The binder covered a largely nonpolar surface on a tRNA (guanosine(18)-2'-O)-methyltransferase from Propionibacteriales. It was a minibinder of 63 residues, folded into three helices.

Target sequence: MLVCAQIRDPGNLGAVVRVADAFGAQAVVCTRGSVEWTNPKVVRASVGSVFHLPIVTGVGLDEVTGALRNAGVQVLAADGGGADLQDYAARGLLTRPTAWVMGNEAWGLPVEDAALADAVVGVPIWGRAESLNLATAAAVCLWSTASAQRSAG

Starting binder sequence: MSPKELLKEFKKFAKKNKKIEKKLDKLWKEGKGEEYEKLLKEFKKMQNAFSLEEVAAVVALEN

Structure prediction before any mutation:
Amino acid sequence: MLVCAQIRDPGNLGAVVRVADAFGAQAVVCTRGSVEWTNPKVVRASVGSVFHLPIVTGVGLDEVTGALRNAGVQVLAADGGGADLQDYAARGLLTRPTAWVMGNEAWGLPVEDAALADAVVGVPIWGRAESLNLATAAAVCLWSTASAQRSAG
Amino acid sequence: MSPKELLKEFKKFAKKNKKIEKKLDKLWKEGKGEEYEKLLKEFKKMQNAFSLEEVAAVVALEN
Repeated sequence: MLVCAQIRDPGNLGAVVRVADAFGAQAVVCTRGSVEWTNPKVVRASVGSVFHLPIVTGVGLDEVTGALRNAGVQVLAADGGGADLQDYAARGLLTRPTAWVMGNEAWGLPVEDAALADAVVGVPIWGRAESLNLATAAAVCLWSTASAQRSAG
Repeated sequence: MSPKELLKEFKKFAKKNKKIEKKLDKLWKEGKGEEYEKLLKEFKKMQNAFSLEEVAAVVALEN
């Protein structure tokens, strides 16, 4: 599952919805203050994916993380300052039901929002790039979860 | 509705939406932007909105 915390660029939201669909996420949540997924630019950037899976809107991040944790879903905040994603995968920590929280591309995920997650986990960058595009980071996170779950069988 | 029944409804979501998706594509190609945006807003309201608890229950069925 993917949780979009205050994604405001229509192109970015459409791209992450497409990524979520591609890697078998069951739903997307857009927290209050995000760009509307009904924005035509979002719909077009998703290349039909907004019609393929449920999108929940108008909710706070605390409400989302609470509901997920109450159901026994692991909540991971995606941030470059977090634990190494490769280490998480190697330790078998991605084989369980998981929701990824993506922050805003410009300011990421504020400390108080990241604290709502069970852990903060980042995509390692081994080259000289300072960061990944939001949709690229989401793709790596979601693929890593999907891959771990499919390989555990 | 049980989590397994909810999962079946989630999987039907794309199929149920094909007709509305095609109608939106037609409105876009015809340059009917106001009608396009109105139908998108109606679609958002008409999709069976799943609660956070229902979404969480479906996600919890993953490995």

The binder's first helix lay along target Phe51, His52 and Pro54, and its second crossed the stretch from target Glu36 to Val43. The third rested on the strand residues Met1 and Ala27 and on the target helix running from Glu63 to Ala71. All structures and binding effects described here were computed, not measured. A script chose the replacements, always in the binder, and each trial was built on and compared with the best design so far.

## Trial 1: N17Y + N63L

The predicted effect of N17Y + N63L was negative, and the starting design stayed. Binder Asn17 had packed against target Phe51 and hydrogen-bonded to its backbone, whereas tyrosine only grazed that residue. At the binder's tail, leucine gave up the bond from Asn63 to the backbone of target Gln149. Losing these polar attachments probably outweighed any added hydrophobic surface.

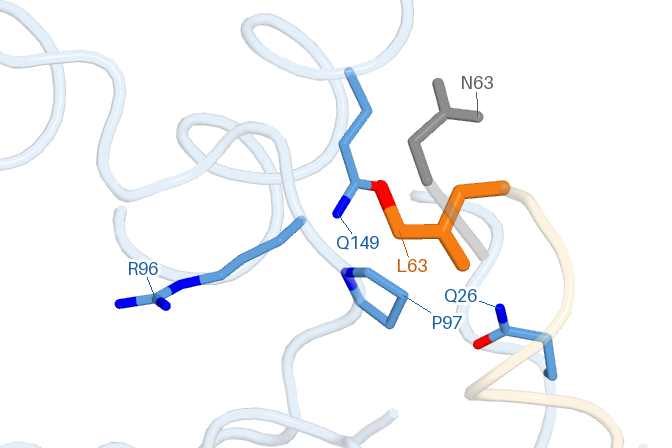
N63L near target Gln26, Arg96, Pro97 and Gln149, with the old binder laid onto the new pose, the old side chain gray, the new one orange and target residues blue. Here and below, any dashes link polar atoms that lie close in one sampled model; a bond that most other predictions lack is treated as absent in the text.

## Trial 2: F10M + F13Y

F10M + F13Y gave a predicted gain, and both were carried forward. Binder Met10 kept the phenylalanine's contacts with target Gln26 and Pro54. Tyr13 retained only target Pro54, where Phe13 had also reached Phe51, His52 and Leu53. Elsewhere, binder Glu21 gained a hydrogen bond to target His52, and binder Asn48 one to the backbone of target Thr57. The benefit may therefore have come from a slightly different seating of the binder.

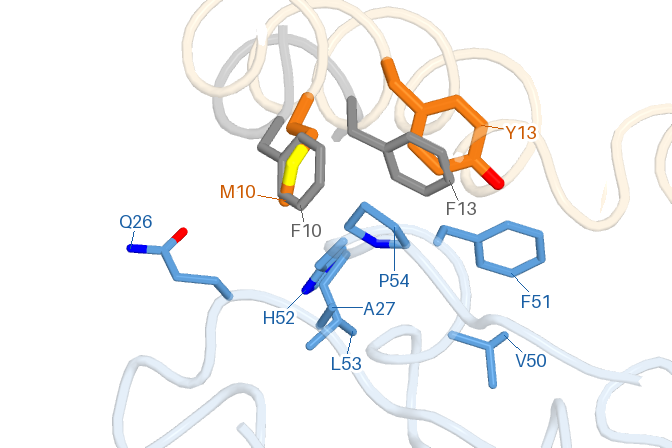
F10M and F13Y beside target Gln26, Phe51, His52, Leu53 and Pro54.

## Trial 3: Y13S + F50Y

Y13S + F50Y was inferior by the score and was dropped. Binder Ser13 made no lasting contact, while Tyr50, in a binder loop, lay against target Pro54 as phenylalanine had. Binder Asn48 also lost its hydrogen bonds to target Thr57. Aromatic rings pack well against proline, so removing the one at position 13 was a plausible cost.

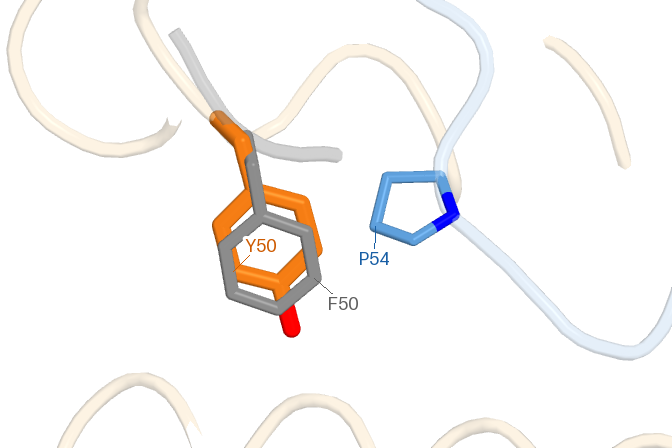
F50Y next to target Pro54.

## Trial 4: Y13F + Y36M

A large predicted loss followed Y13F + Y36M, and neither was kept. Binder Phe13 reached target Phe51 and Leu53 as well as Pro54, and binder Met36 met target Val43, which tyrosine had only skimmed. However, binder Glu21 lost its bond to target His52, and binder Leu40 left target Pro40. The fuller packing at the replaced positions did not explain the result.

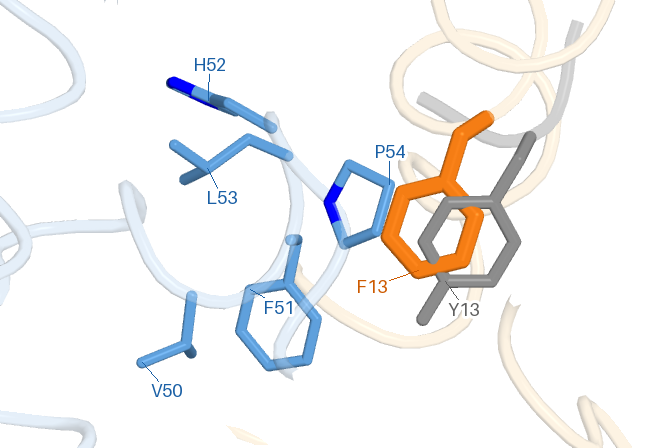
Y13F beside target residues Val50 through Pro54.

## Trial 5: L7K + V59A

L7K + V59A was predicted to destabilize the complex and was set aside. Binder position 7 only brushed target Gln26 with either side chain. Binder Val59 had touched both Met1 and Val73 of the target, but alanine reached only Met1, probably leaving a nonpolar space underfilled. The bonds to target His52 and the Thr57 backbone also disappeared.

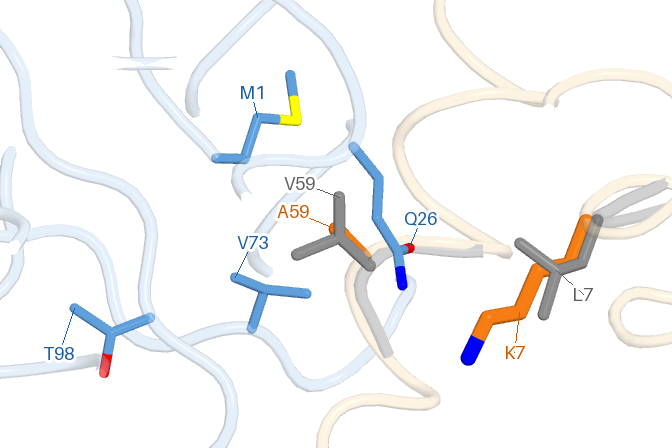
V59A and L7K with target Met1, Gln26, Val73 and Thr98.

## Trial 6: E21Q + A60M

With E21Q + A60M the predicted effect was negative, so the best design so far stood. Binder Gln21 kept target Phe51 but lost glutamate's contact with Gly48 and its bond to His52. Binder Met60 extended beyond target Ala71 to Gly72, Val73 and Pro97. Meanwhile binder Glu62 left target Pro97 and binder Tyr13 left Pro54, suggesting that the new packing came at the expense of the old.

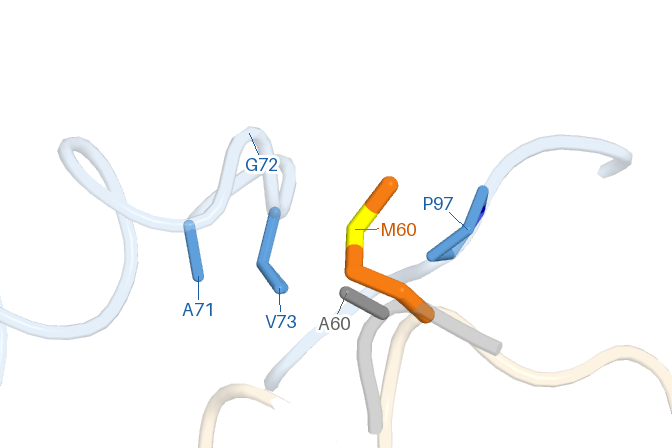
A60M against target Ala71, Gly72, Val73 and Pro97.

## Trial 7: E37N + A56L

E37N + A56L was far inferior by the score and was discarded. Binder position 37 remained at the fringe of target Pro40. Binder Leu56 added target Met1 and Ala67 to alanine's contact with Leu68, but binder Leu52, one turn away, lost target Glu63 and Ala67. A bulkier side chain on a closely fitted helix may have pushed its neighbor out of place.

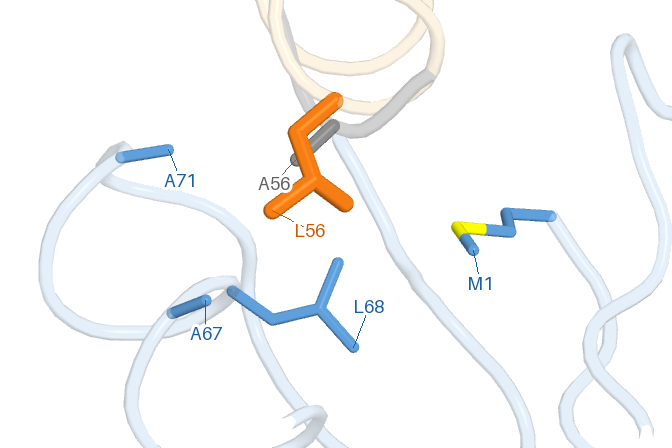
A56L among target Met1, Ala67, Leu68 and Ala71.

## Trial 8: N17E + E53I

N17E + E53I brought a large predicted loss and was not retained. The variant could not be placed reliably on the target, so its contacts were unknown. Binder Glu53 had hardly reached target Ala67, whereas Asn17 had bonded to the backbone of target Phe51. Glutamate lacks the amide hydrogen-bond donor of asparagine and would bring a charge beside that ring, offering one possible explanation.

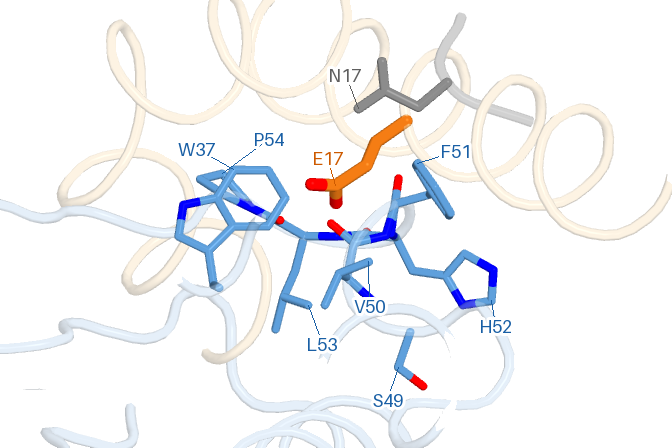
N17E near target Trp37, Phe51, His52 and Pro54, with the variant laid onto the earlier design's pose.

## Trial 9: E21T + L52W

The predicted effect of E21T + L52W was strongly negative, and the pair was dropped. Again, no dependable arrangement of the complex emerged. Binder Leu52 had fitted against target Glu63, Val64 and Ala67, where tryptophan might have been too bulky. Threonine, which suits helices poorly, also replaced the binder glutamate that had bonded to target His52. Either could have contributed.

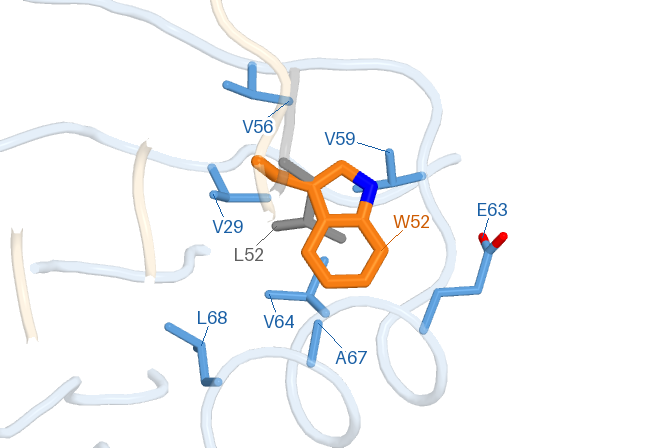
L52W near target Val59, Glu63, Val64, Ala67 and Leu68.

## Trial 10: F43V + Q47N

F43V + Q47N was predicted to stabilize the complex and became the best design so far. Binder Val43 kept target Phe51 while giving up Trp37. Binder Asn47 maintained glutamine's contact with target Trp37, and also packed against Ile55 and hydrogen-bonded to its backbone. Binder Leu40 gained target Thr38 and Phe51, although Glu21 lost its bond to target His52. The two smaller side chains may have let the second helix settle where an amide could reach the edge of the target's strand.

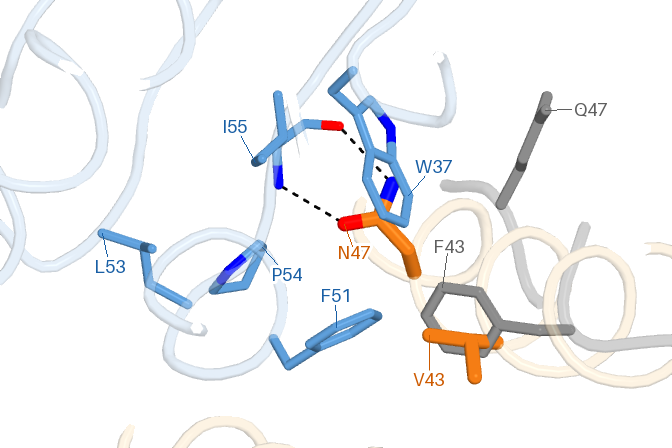
Q47N and F43V beside target Trp37, Phe51 and Ile55, with the old binder laid onto the new pose.

## Trial 11: N17Y + A60M

N17Y + A60M produced a large predicted loss, and neither was adopted. Binder Tyr17 packed against target Phe51 this time, but still lacked the backbone bond. Binder Met60 again spread across target Ala71, Gly72, Val73 and Pro97, while binder Trp28 lost target Pro40. Both replacements had appeared in earlier unfavorable pairs, which cast doubt on each without separating their effects.

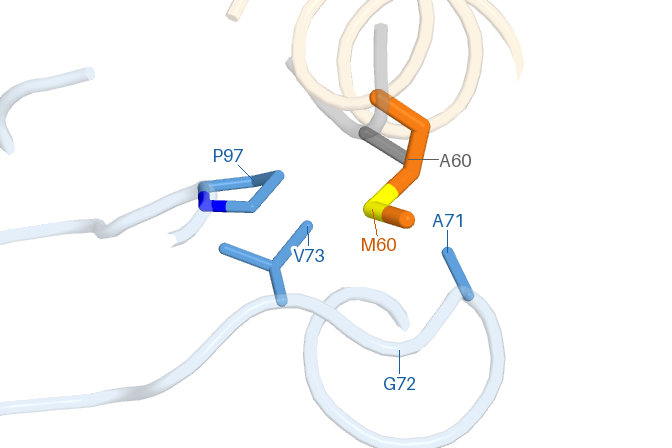
A60M with target Ala71, Gly72, Val73 and Pro97.

## Trial 12: K44L + L52K

By the score, K44L + L52K was much inferior, and it was left behind. Binder Lys44 had formed a salt bridge with target Glu36 and lain along Trp37 and Thr38; leucine kept only Thr38. Binder Lys52 preserved leucine's contacts and added target Val59, but brought a charge to a partly nonpolar patch. The bond from binder Asn47 to target Ile55 also vanished. Charge had probably been removed where it helped and added where it fitted less well.

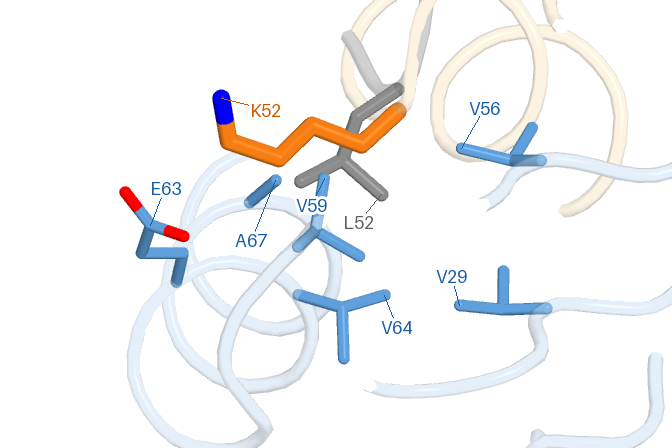
L52K beside target Val59, Glu63, Val64 and Ala67.

## Trial 13: N47K + V59F

N47K + V59F was predicted to destabilize the complex greatly and was rejected. Binder Lys47 formed a salt bridge with target Glu36 but gave up Ile55. Binder Phe59 added target Gln26, Pro97 and Thr98 to valine's partners, while binder Asn17 lost its bond to target Phe51. A new ion pair and broader packing apparently could not make up for the missing backbone bonds.

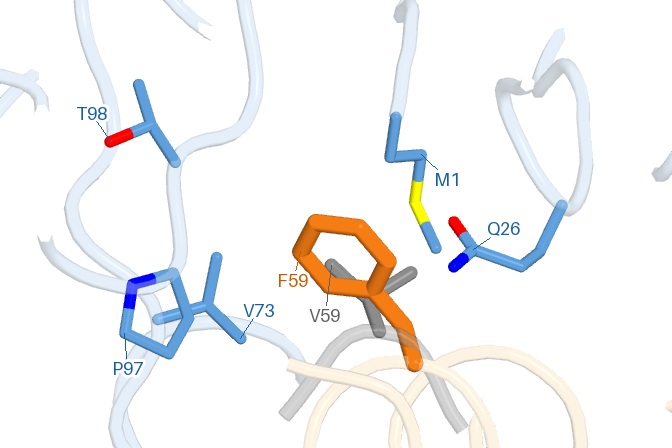
V59F among target Met1, Gln26, Val73, Pro97 and Thr98.

## Trial 14: E21A + A60G

E21A + A60G left the score essentially unchanged, so the best design so far remained. Binder Ala21 touched target Phe51, by then glutamate's only partner. Binder Gly60 loosened alanine's contact with target Ala71. Unless opposing effects cancelled, neither the glutamate's charge nor the alanine's methyl group was contributing much.

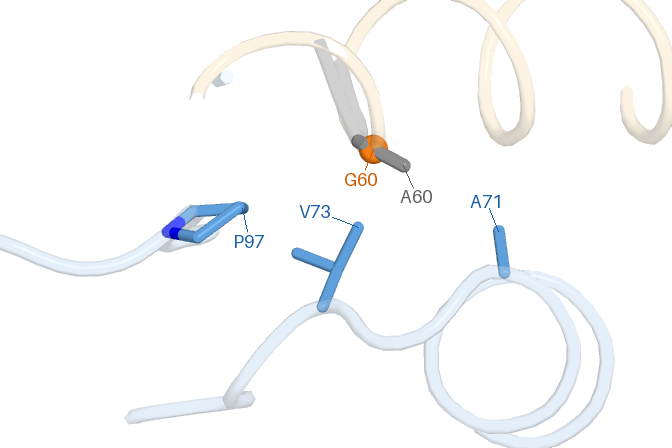
A60G near target Ala71, Val73 and Pro97.

## Trial 15: M10H + V59M

For M10H + V59M the predicted loss was large, and both were dropped. Binder His10 kept target Pro54 but lost Gln26. Binder Met59 touched target Met1 and Val73, just as valine had. These modest changes hardly accounted for so large a loss, although histidine's polarity or methionine's extra length may have fitted poorly.

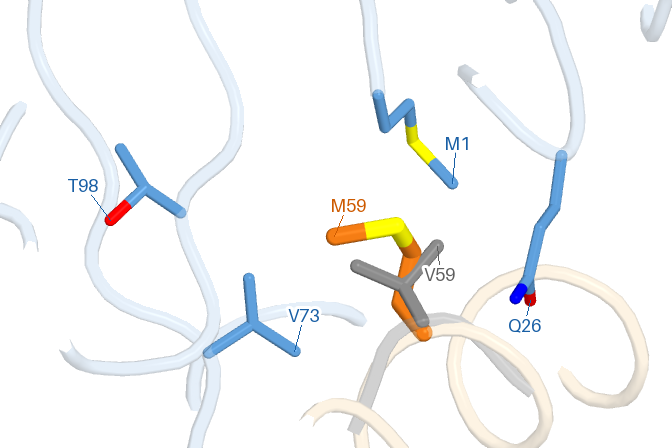
V59M beside target Met1, Gln26, Val73 and Thr98.

## Trial 16: E21I + F50K

E21I + F50K had a strongly negative predicted effect and was not kept. The binding position was too uncertain for contacts to be read. Lysine removed the binder ring that had covered target Pro54, and isoleucine put a side chain branched close to the backbone into the helix facing target Phe51. Either change might have disturbed the fit.

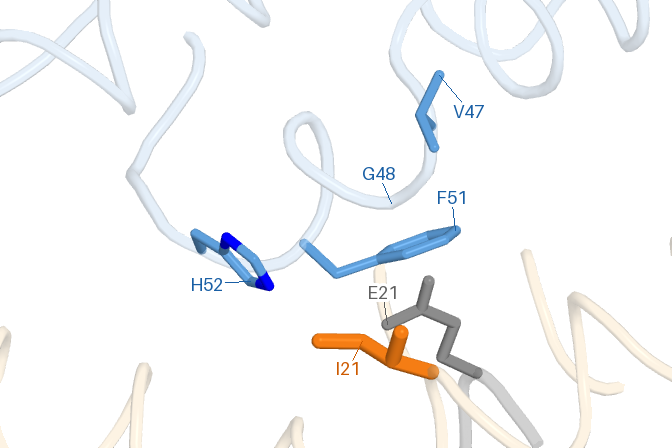
E21I near target Val47, Gly48, Phe51 and His52.

## Trial 17: V59I + A60L

V59I + A60L proved far inferior by the score and went no further. Binder Ile59 gained target Gln26 and Pro97, and binder Leu60 gained Val73 and Pro97. Yet along the same helix, binder Val55, Ala56 and Val58 lost target Val56, Leu68 and Gln26, respectively. The added bulk seemed to lever the helix away from its existing partners.

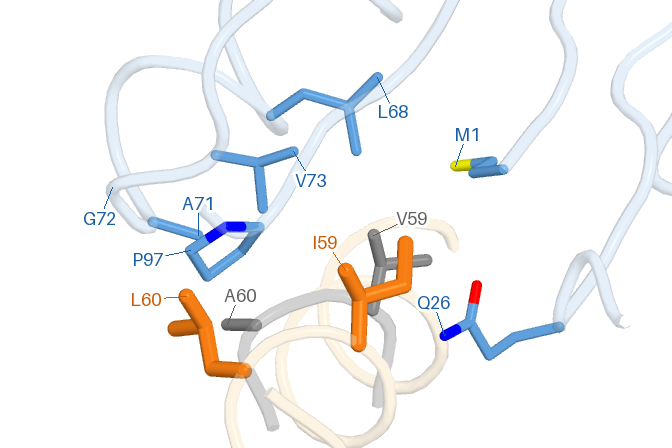
V59I and A60L with target Met1, Gln26, Ala71, Val73 and Pro97.

## Trial 18: E21F + E30A

E21F + E30A yielded a predicted gain and was carried forward. Where binder Glu21 had touched only target Phe51, phenylalanine also packed against Val43, Arg44, Val47 and Gly48. Binder Ile20 joined in against target Phe51. The flat ring probably covered nonpolar surface that glutamate had left open. Binder position 30 had no persistent target contact before or after, though alanine could have helped by stabilizing the helix.

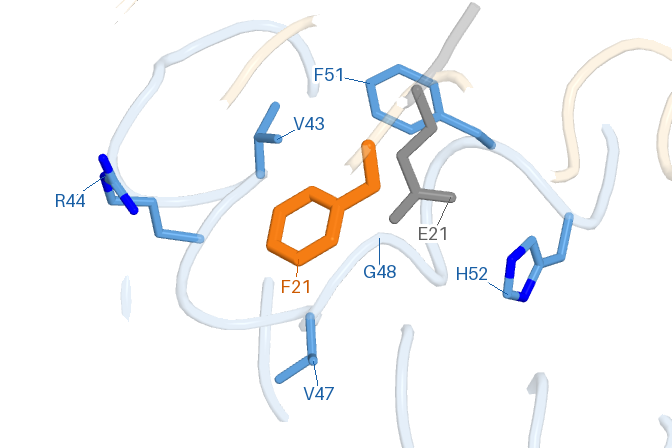
E21F against target Val43, Arg44, Val47, Gly48, Phe51 and His52.

## What the predictions favored

The design from trial 18 was the best overall, carrying F10M + F13Y + E21F + E30A + F43V + Q47N. It was far superior to the start by the score, and its interface was predicted with confidence.

Final binder sequence: MSPKELLKEMKKYAKKNKKIFKKLDKLWKAGKGEEYEKLLKEVKKMNNAFSLEEVAAVVALEN

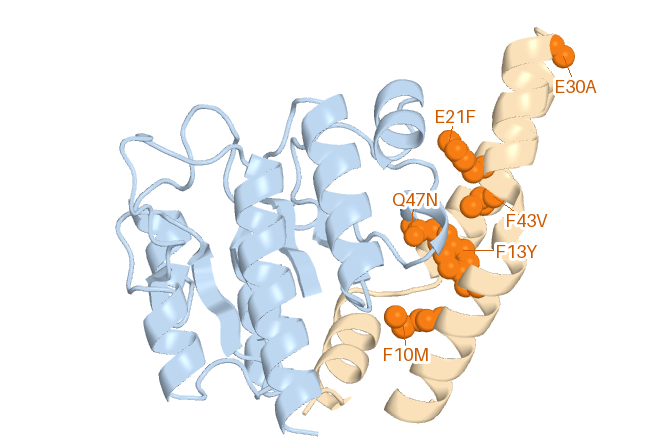
The whole final complex, with the target pale blue, the binder pale orange and side chains that differ from the start as orange spheres.

Because replacements came in pairs, the preferences at single positions remained inferences. The predictions favored a nonpolar cluster around target Phe51, built from binder Ile20, Phe21, Leu24, Leu40 and Val43, with the ring at position 21 reaching toward target Val47 and Gly48. Nearby, binder Met10 and Phe50 covered target Pro54, and Tyr13 rested on target Leu53.

Among polar groups, the predictions favored short amides at binder positions 17 and 47, bonded to the backbones of target Phe51 and Ile55, and a lysine at position 44 paired with target Glu36. Every pair that replaced these asparagines or this lysine gave a predicted loss.

Along the third helix, they favored compact nonpolar side chains: binder Leu52 against target Val64, Ala56 against Leu68, Val59 against Met1 and Val73, and alanine or possibly glycine at position 60 beside target Ala71. The changes to avoid were shrinking binder Val59, placing charge at binder positions 17, 50 or 52, and adding bulk at 52, 56, 59 or 60, even when the larger side chain touched more of the target.